# A minibinder against archaeal ACR

The target is ACR, from Archaea.

Target sequence: MKIRFNKKSFSLDVKTVSPFGKFTGLMFKSRNTSNLLFKFHQNELCTIHSFFVFFPFLAIWLDKNNNVLEWNFVRSFTLAVTPKNSPAMLIELPLNRKNLDIFSLFVDKKETFKYL

Starting binder: NSSSSESREDRKKRIAITFGLKAITVGLAVAKKLLDSGDEEGAEFILNQAEDIYKRVVKLVRELEN

Predicted starting complex, target first:
Amino acid sequence: MKIRFNKKSFSLDVKTVSPFGKFTGLMFKSRNTSNLLFKFHQNELCTIHSFFVFFPFLAIWLDKNNNVLEWNFVRSFTLAVTPKNSPAMLIELPLNRKNLDIFSLFVDKKETFKYL
Amino acid sequence: NSSSSESREDRKKRIAITFGLKAITVGLAVAKKLLDSGDEEGAEFILNQAEDIYKRVVKLVRELEN
Repeated sequence: MKIRFNKKSFSLDVKTVSPFGKFTGLMFKSRNTSNLLFKFHQNELCTIHSFFVFFPFLAIWLDKNNNVLEWNFVRSFTLAVTPKNSPAMLIELPLNRKNLDIFSLFVDKKETFKYL
Repeated sequence: NSSSSESREDRKKRIAITFGLKAITVGLAVAKKLLDSGDEEGAEFILNQAEDIYKRVVKLVRELEN
């Protein structure tokens, strides 16, 4: 999957989450699990949580054209993260060594090293 | 469709309460499976996290009442 941020394109490997798996997401997964892609219908609730997610991850909110609208660095056991825009998609990117290059586009390396 | 009389902050609290209750339910199911497999320490860890979520949910409910 390609996404666009600051007029640059980046390729990511993702697994699309089924509608039934949208609440569970990264819950009880290892840090090295797959990156997740969530697709939202028009006017669907886009708020996420990180209960029982035992590692931080990057939430990347996308429009229908795969442009990055906003992002959040989400810590474990966060109650709710609500996007300011009306996104079409969300990528959940676990903080791990495979994702460091992508992660550092959004979050300073000094902050990420605290959690590795 | 949310009520037009509800503030954005109150809506966020209601969503967080719903997520907290669902997470507690999942945590209890996981703790039961760990107990059935003999992993008492793992079950205790999960139950302690569920208790913390419960306390956070109760705080949000009280905030919505006032």

Every structure here is a prediction, and every verdict on binding is computed from those structures rather than measured.

## Helix faces opposite the target's aromatic loops

The first design carries p.Lys12Ile, replacing a lysine in the binder's first helix that has no lasting contact with the target. Edited this way, the binder is predicted to bind far less strongly than the starting design, which remains the incumbent. The variant cannot be placed reliably on the target, and the contacts do not explain why.

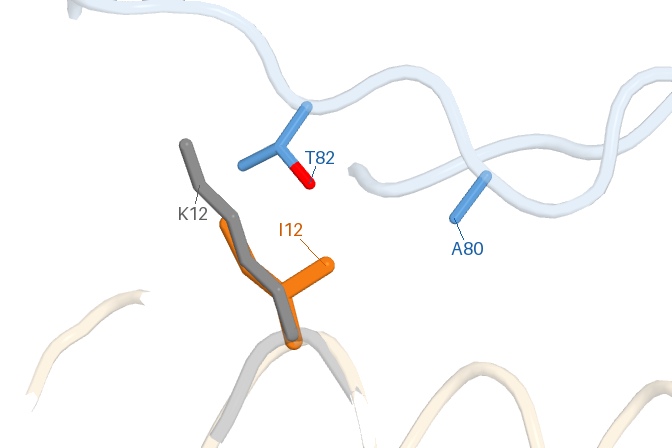
Binder p.Lys12Ile overlaid on the starting pose near target Ala80 and Thr82, with the old side chain gray, the new one orange and target residues blue. These views use one predicted model apiece and draw its polar contacts as dashes; only those that persist from model to model count as bonds in the text.

Next is p.Phe45Arg, in the second helix, where the original ring lies against target Phe54. Modelled with the target, this variant is seemingly a much weaker binder. No dependable binding arrangement emerges. A flexible, charged side chain is probably a poor substitute for one aromatic ring meeting another.

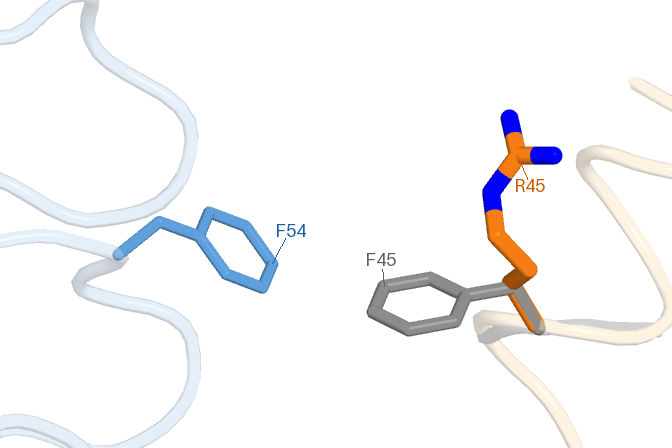
Binder p.Phe45Arg overlaid on the starting pose beside target Phe54.

The replacement p.Ala23Leu enlarges a first-helix residue that nestles against target Phe51 and Phe52. The model estimates that it sharply diminishes binding. The position of the binder becomes uncertain. Leucine suits aromatic neighbors chemically, so the likely trouble is size: a methyl group lets the helix approach closely, whereas a longer branch may hold it off.

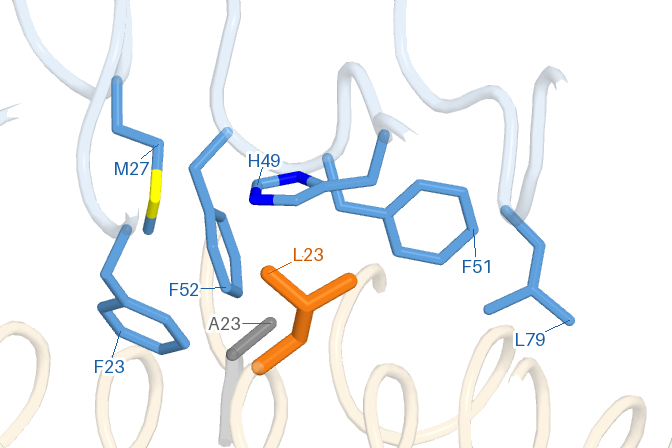
Binder p.Ala23Leu among target Phe23, Met27, His49, Phe51, Phe52 and Leu79.

The same alanine, touching target Phe51 and Phe52, takes a polar side chain in p.Ala23Gln. With this replacement, the binder appears in the prediction to bind far less tightly. Again the complex is poorly defined. That a greasy and a polar residue fare alike suggests a shortage of room.

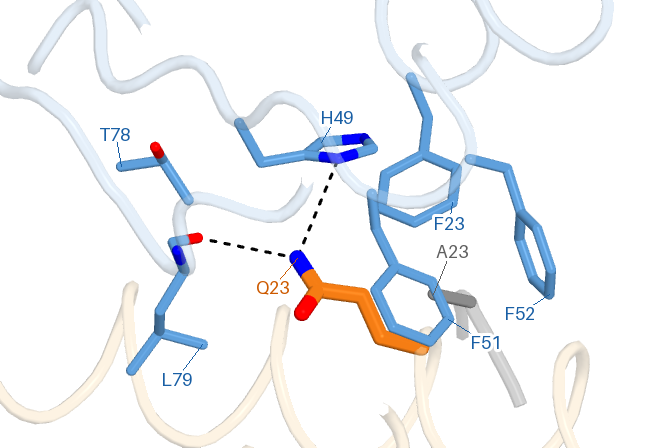
Binder p.Ala23Gln among target Phe23, His49, Phe51, Phe52, Thr78 and Leu79.

In p.Phe19Tyr/p.Ala23Leu, the leucine beside target Phe51 and Phe52 is paired with a change to binder Phe19, whose ring touches target Phe23, Thr47, Ile48 and His49. The binder is now expected to bind much less readily. It finds no convincing placement. Because the leucine does this by itself, the design says little about tyrosine.

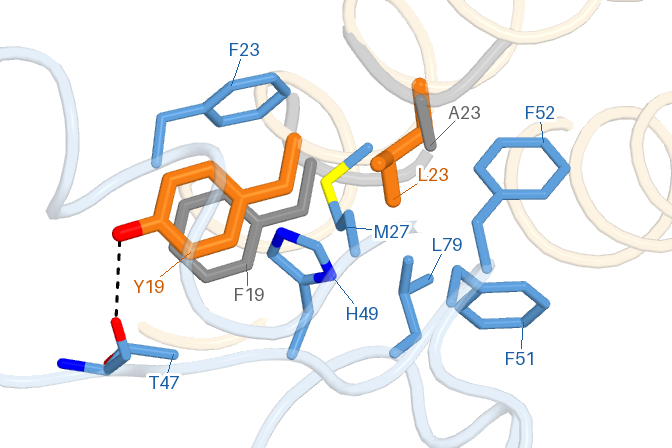
Binder p.Phe19Tyr/p.Ala23Leu with target Phe23, Met27, Thr47, His49, Phe51, Phe52 and Leu79.

## Along the first helix and across to the second

The design p.Ser4Pro/p.Val26Met alters a loop serine with no regular target partner and a first-helix valine that touches target Met27. The upshot is that predicted binding is about the same, and the incumbent stays. Pro4 remains out of contact, while Met26 reaches target Phe23 and Thr24 as well as Met27. This site seems to have spare room, though filling it brings no evident gain.

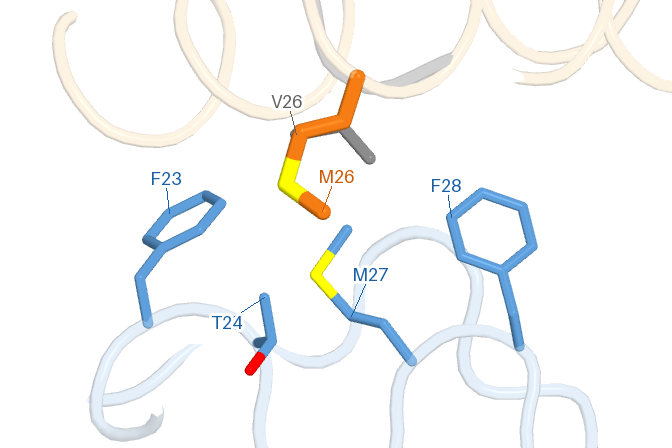
Binder p.Val26Met with target Phe23, Thr24, Met27 and Phe28.

Both helices change in p.Phe19Met/p.Arg56Phe. Binder Phe19 lies against target Phe23, Thr47, Ile48 and His49, while binder Arg56 touches target Leu79 and hydrogen-bonds to the backbone of Phe77. With both replaced, the binder is predicted to bind far less strongly. No trustworthy complex is obtained. Phenylalanine cannot make the arginine's hydrogen bond, which is a plausible cause, but the methionine may also contribute.

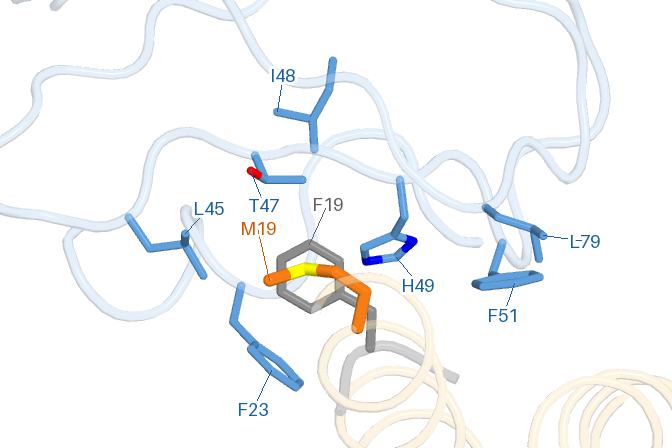
Binder p.Phe19Met with target Phe23, Leu45, Thr47, Ile48, His49, Phe51 and Leu79.

On its own, p.Phe19Asn puts a small amide in place of the ring that meets target Phe23, Thr47, Ile48 and His49. The modelled variant is seemingly a stronger binder, and it becomes the incumbent. Asn19 keeps contact with target Phe23 and His49 and forms a hydrogen bond to the backbone of Thr47. Further along the helix, binder Arg8 now bonds to the backbone of target Pro83, binder Arg11 meets target Leu45, and binder Lys12 meets target Thr82. The amide probably satisfies an exposed backbone group that the ring could only cover, and its smaller size may let the helix settle closer.

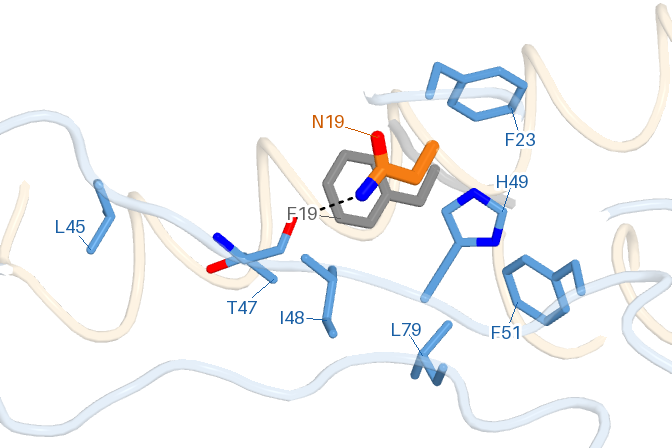
Binder p.Phe19Asn with target Phe23, Leu45, Thr47, Ile48, His49, Phe51 and Leu79.

With Asn19 carried forward, p.Ile46Met changes a second-helix residue resting against target Phe28 and Phe52. The model estimates essentially no change in binding, so the incumbent holds. Methionine keeps both partners, although binder Ala23 loses touch with target Phe52. Either hydrophobic side chain seems able to cover these rings.

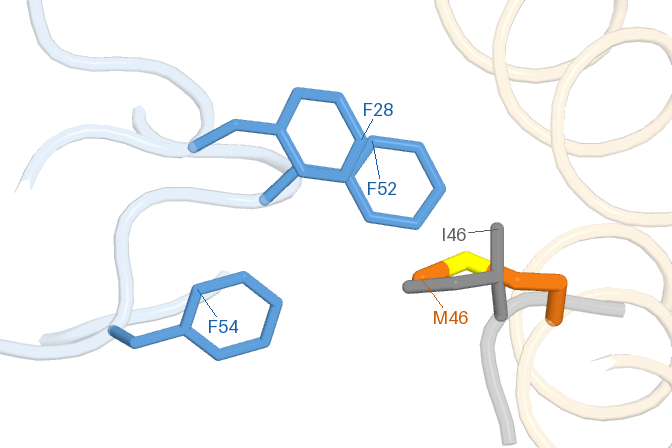
Binder p.Ile46Met with target Phe28, Phe52 and Phe54.

The design p.Lys12Ile/p.Leu47Ala replaces binder Lys12, which now touches target Thr82, and binder Leu47, a second-helix residue with no consistent target contact. With this pair, the binder appears to bind more tightly in the prediction, and the design becomes the incumbent. Ile12 keeps the contact with target Thr82, and Ala47 stays off the interface. Isoleucine may fit the threonine's methyl group well, now that this part of the helix reaches the target. Yet the same replacement was heavily penalized in the starting design, and the difference could come from Asn19, Ala47 or both. Neither member of the pair can be credited alone.

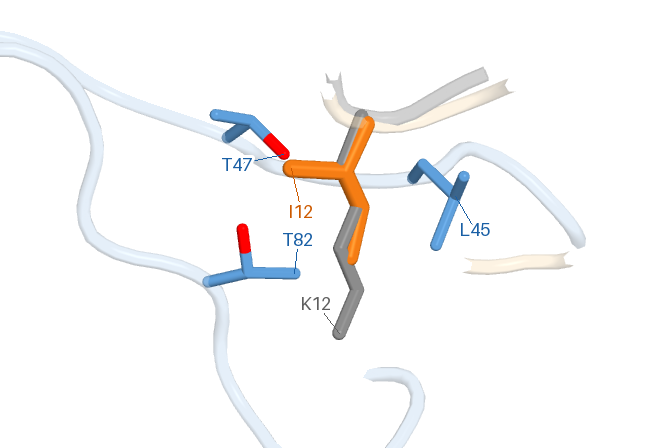
Binder p.Lys12Ile with target Leu45, Thr47 and Thr82.

Building on Ile12, Asn19 and Ala47, the next design is p.Ala16Phe/p.Arg56Phe. Binder Ala16 touches target Leu79, and binder Arg56 lies against target Phe51 while bonding to the backbone of Phe77. The binder is now expected to bind far less readily. Its placement on the target is unresolved. A ring at position 16 may crowd the interface, and the arginine's hydrogen bond is again removed. Both designs containing Phe56 fare badly, though neither isolates it.

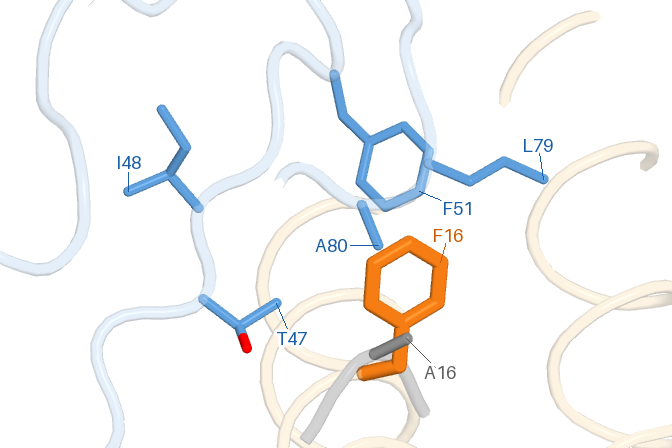
Binder p.Ala16Phe with target Thr47, Ile48, Phe51, Leu79 and Ala80.

## The patch around target Met27 and Phe28

The replacement p.Val26Ile adds one carbon to a binder residue that, in the incumbent, touches target Met27 and Phe28. Predicted binding comes out about the same, and valine stays. Isoleucine holds those contacts and also reaches target Phe23. Valine probably already supplies what this hydrophobic patch needs.

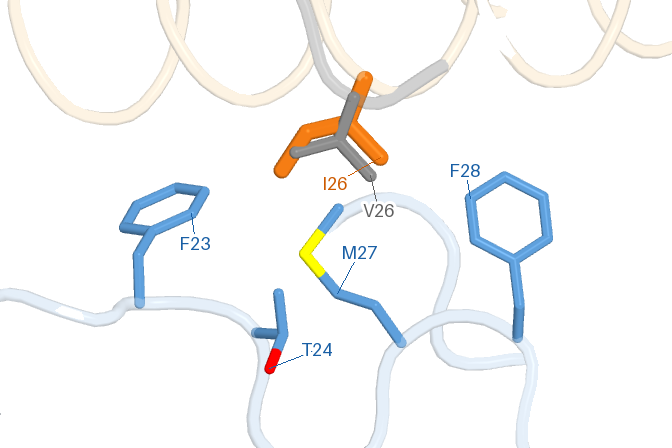
Binder p.Val26Ile with target Phe23, Thr24, Met27 and Phe28.

In p.Ser2Pro/p.Val26Met, that valine beside target Met27 and Phe28 changes along with a binder loop serine that has no settled target contact. So edited, the binder is predicted to bind about as strongly as the incumbent, which is kept. Pro2 makes no lasting contact. Met26 adds target Thr24 to the valine's partners, but binder Ile46 loses target Phe28, so contact may simply be redistributed.

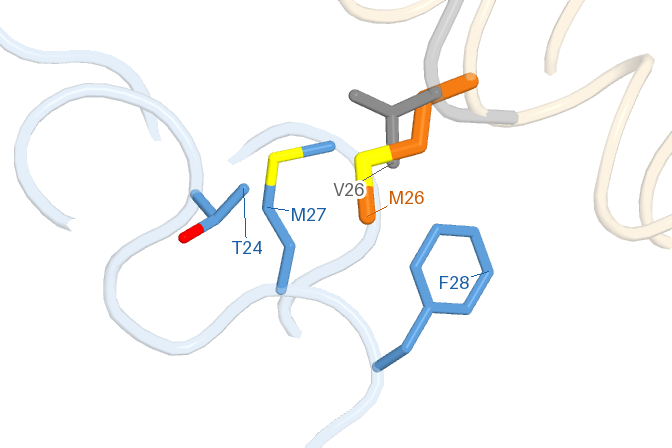
Binder p.Val26Met with target Thr24, Met27 and Phe28.

The design p.Val26Met/p.Arg62Glu combines the same change beside target Met27 and Phe28 with a charge reversal at a second-helix position that does not engage the target. In the modelled complex it is seemingly no different as a binder, and it is not carried forward. Met26 again touches target Thr24, Met27 and Phe28, while Glu62 stays out of contact. Methionine has now made little difference alongside several unrelated replacements, which suggests it is merely tolerated.

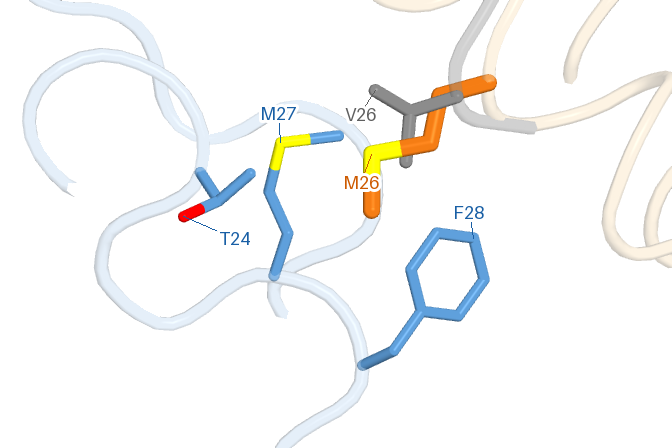
Binder p.Val26Met beside target Thr24, Met27 and Phe28.

Next, p.Gly20Leu/p.Val26Asp replaces a first-helix glycine that only grazes target Phe51, together with the valine on target Met27 and Phe28. The model estimates a steep fall in binding. Leu20 reaches target His49, Phe51 and Leu79, but Asp26 merely brushes target Thr24, Met27 and Phe28. Neighboring contacts shift: binder Ala16 loses target Leu79, binder Asn19 loses target His49, binder Ala23 trades target Phe51 for Met27, and binder Arg56 gains target Leu79. The leucine may wedge the helix out of position, and a carboxylate is ill suited to a greasy patch. Either or both could be responsible.

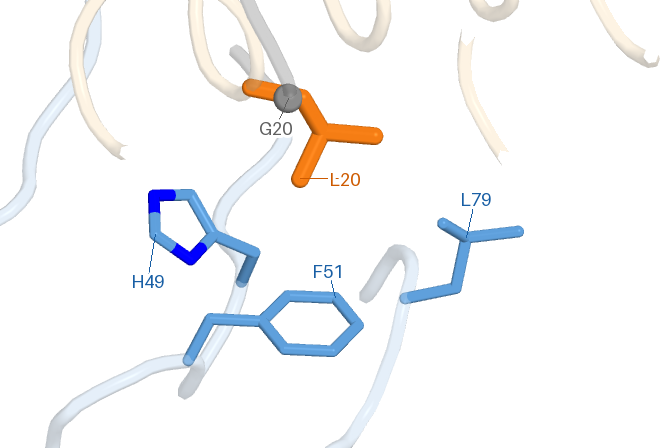
Binder p.Gly20Leu with target His49, Phe51 and Leu79.

## Contacts with target Leu45 and Phe51 to Phe54

In p.Ile15Gln/p.Phe45Tyr, the residues replaced are binder Ile15, which lies against target Leu45 and Thr47, and binder Phe45, the partner of target Phe54. With these replacements, the modelled binder appears to bind about as tightly, leaving the incumbent in place. Gln15 keeps only target Thr47, binder Arg11 also loses target Leu45, and Tyr45 makes just glancing contact with target Phe54. The contacts with target Leu45 may therefore be dispensable, and a retained ring at binder position 45 may suffice even when loosely seated.

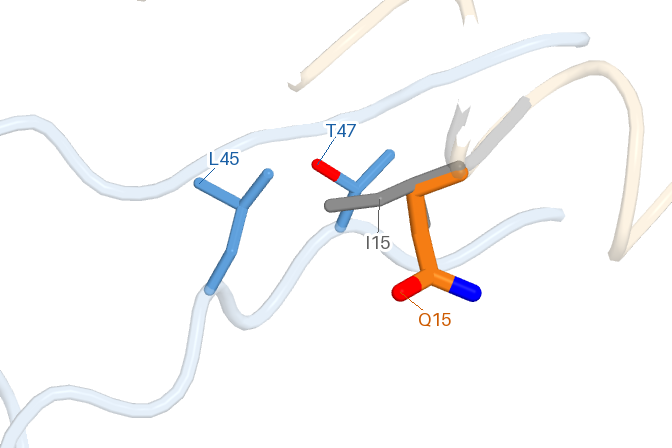
Binder p.Ile15Gln with target Leu45 and Thr47.

The design p.Ala23Thr/p.Phe45Ser changes the binder alanine against target Phe51 and Phe52 and the binder ring against target Phe54. The binder is now expected to bind much less readily than the incumbent. Thr23 still touches both of the alanine's partners, but Ser45 no longer engages the target. Losing the ring is a plausible cause, in keeping with the arginine result. However, every enlargement of Ala23 has also accompanied a large predicted loss, so threonine may share the blame.

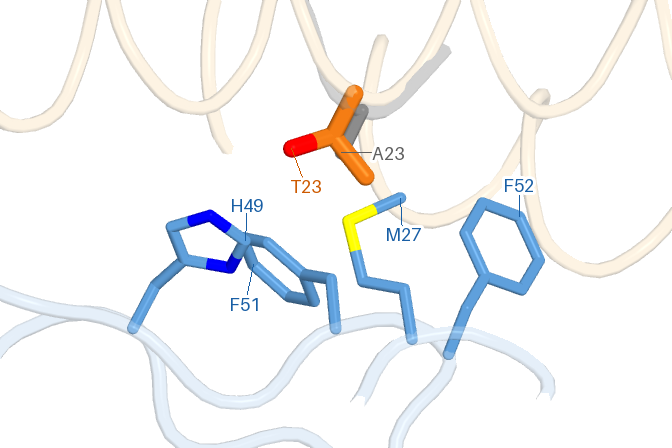
Binder p.Ala23Thr with target Met27, His49, Phe51 and Phe52.

## The whole interface

The best design overall is p.Lys12Ile/p.Phe19Asn/p.Leu47Ala. It is predicted to bind far better than the starting design, and its interface is modelled with confidence.

Final binder: NSSSSESREDRIKRIAITNGLKAITVGLAVAKKLLDSGDEEGAEFIANQAEDIYKRVVKLVRELEN

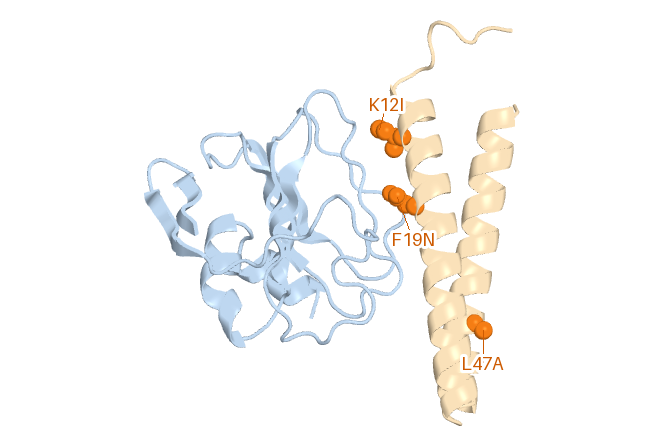
The final complex, with the target pale blue, the binder pale orange and the side chains that differ from the start as orange spheres.

The predictions favor a binder that covers the target's aromatic loops with hydrophobic side chains and offers hydrogen bonds to the nearby backbone. On the binder's first helix, Asn19 bonds to the backbone of target Thr47 and is the only replacement to improve predicted binding by itself. Binder Arg8 reaches the backbone of target Pro83, and binder Ile12 meets target Thr82, although isoleucine is favored there only in the company of Asn19 and Ala47. Position 23 is best left as alanine against target Phe51 and Phe52, and positions 16 and 20 are probably best kept small, though that evidence comes from paired replacements. Position 26 accepts valine, isoleucine or methionine, sharing the patch at target Met27 and Phe28 with binder Val30.

On the second helix, the predictions favor an aromatic ring at position 45 opposite target Phe54, a hydrophobic residue at 46, and Arg56 bonded to the backbone of target Phe77. Binder Gln49, Ile53 and Leu60 complete the contact with target Phe51, Phe52, Phe77 and Leu79, but their alternatives are untested. The changes to avoid are added bulk where the first helix lies close to the target, charged or small polar residues on the hydrophobic patches, and probably the loss of Arg56. Longer side chains that merely touch more of the target bring no predicted gain.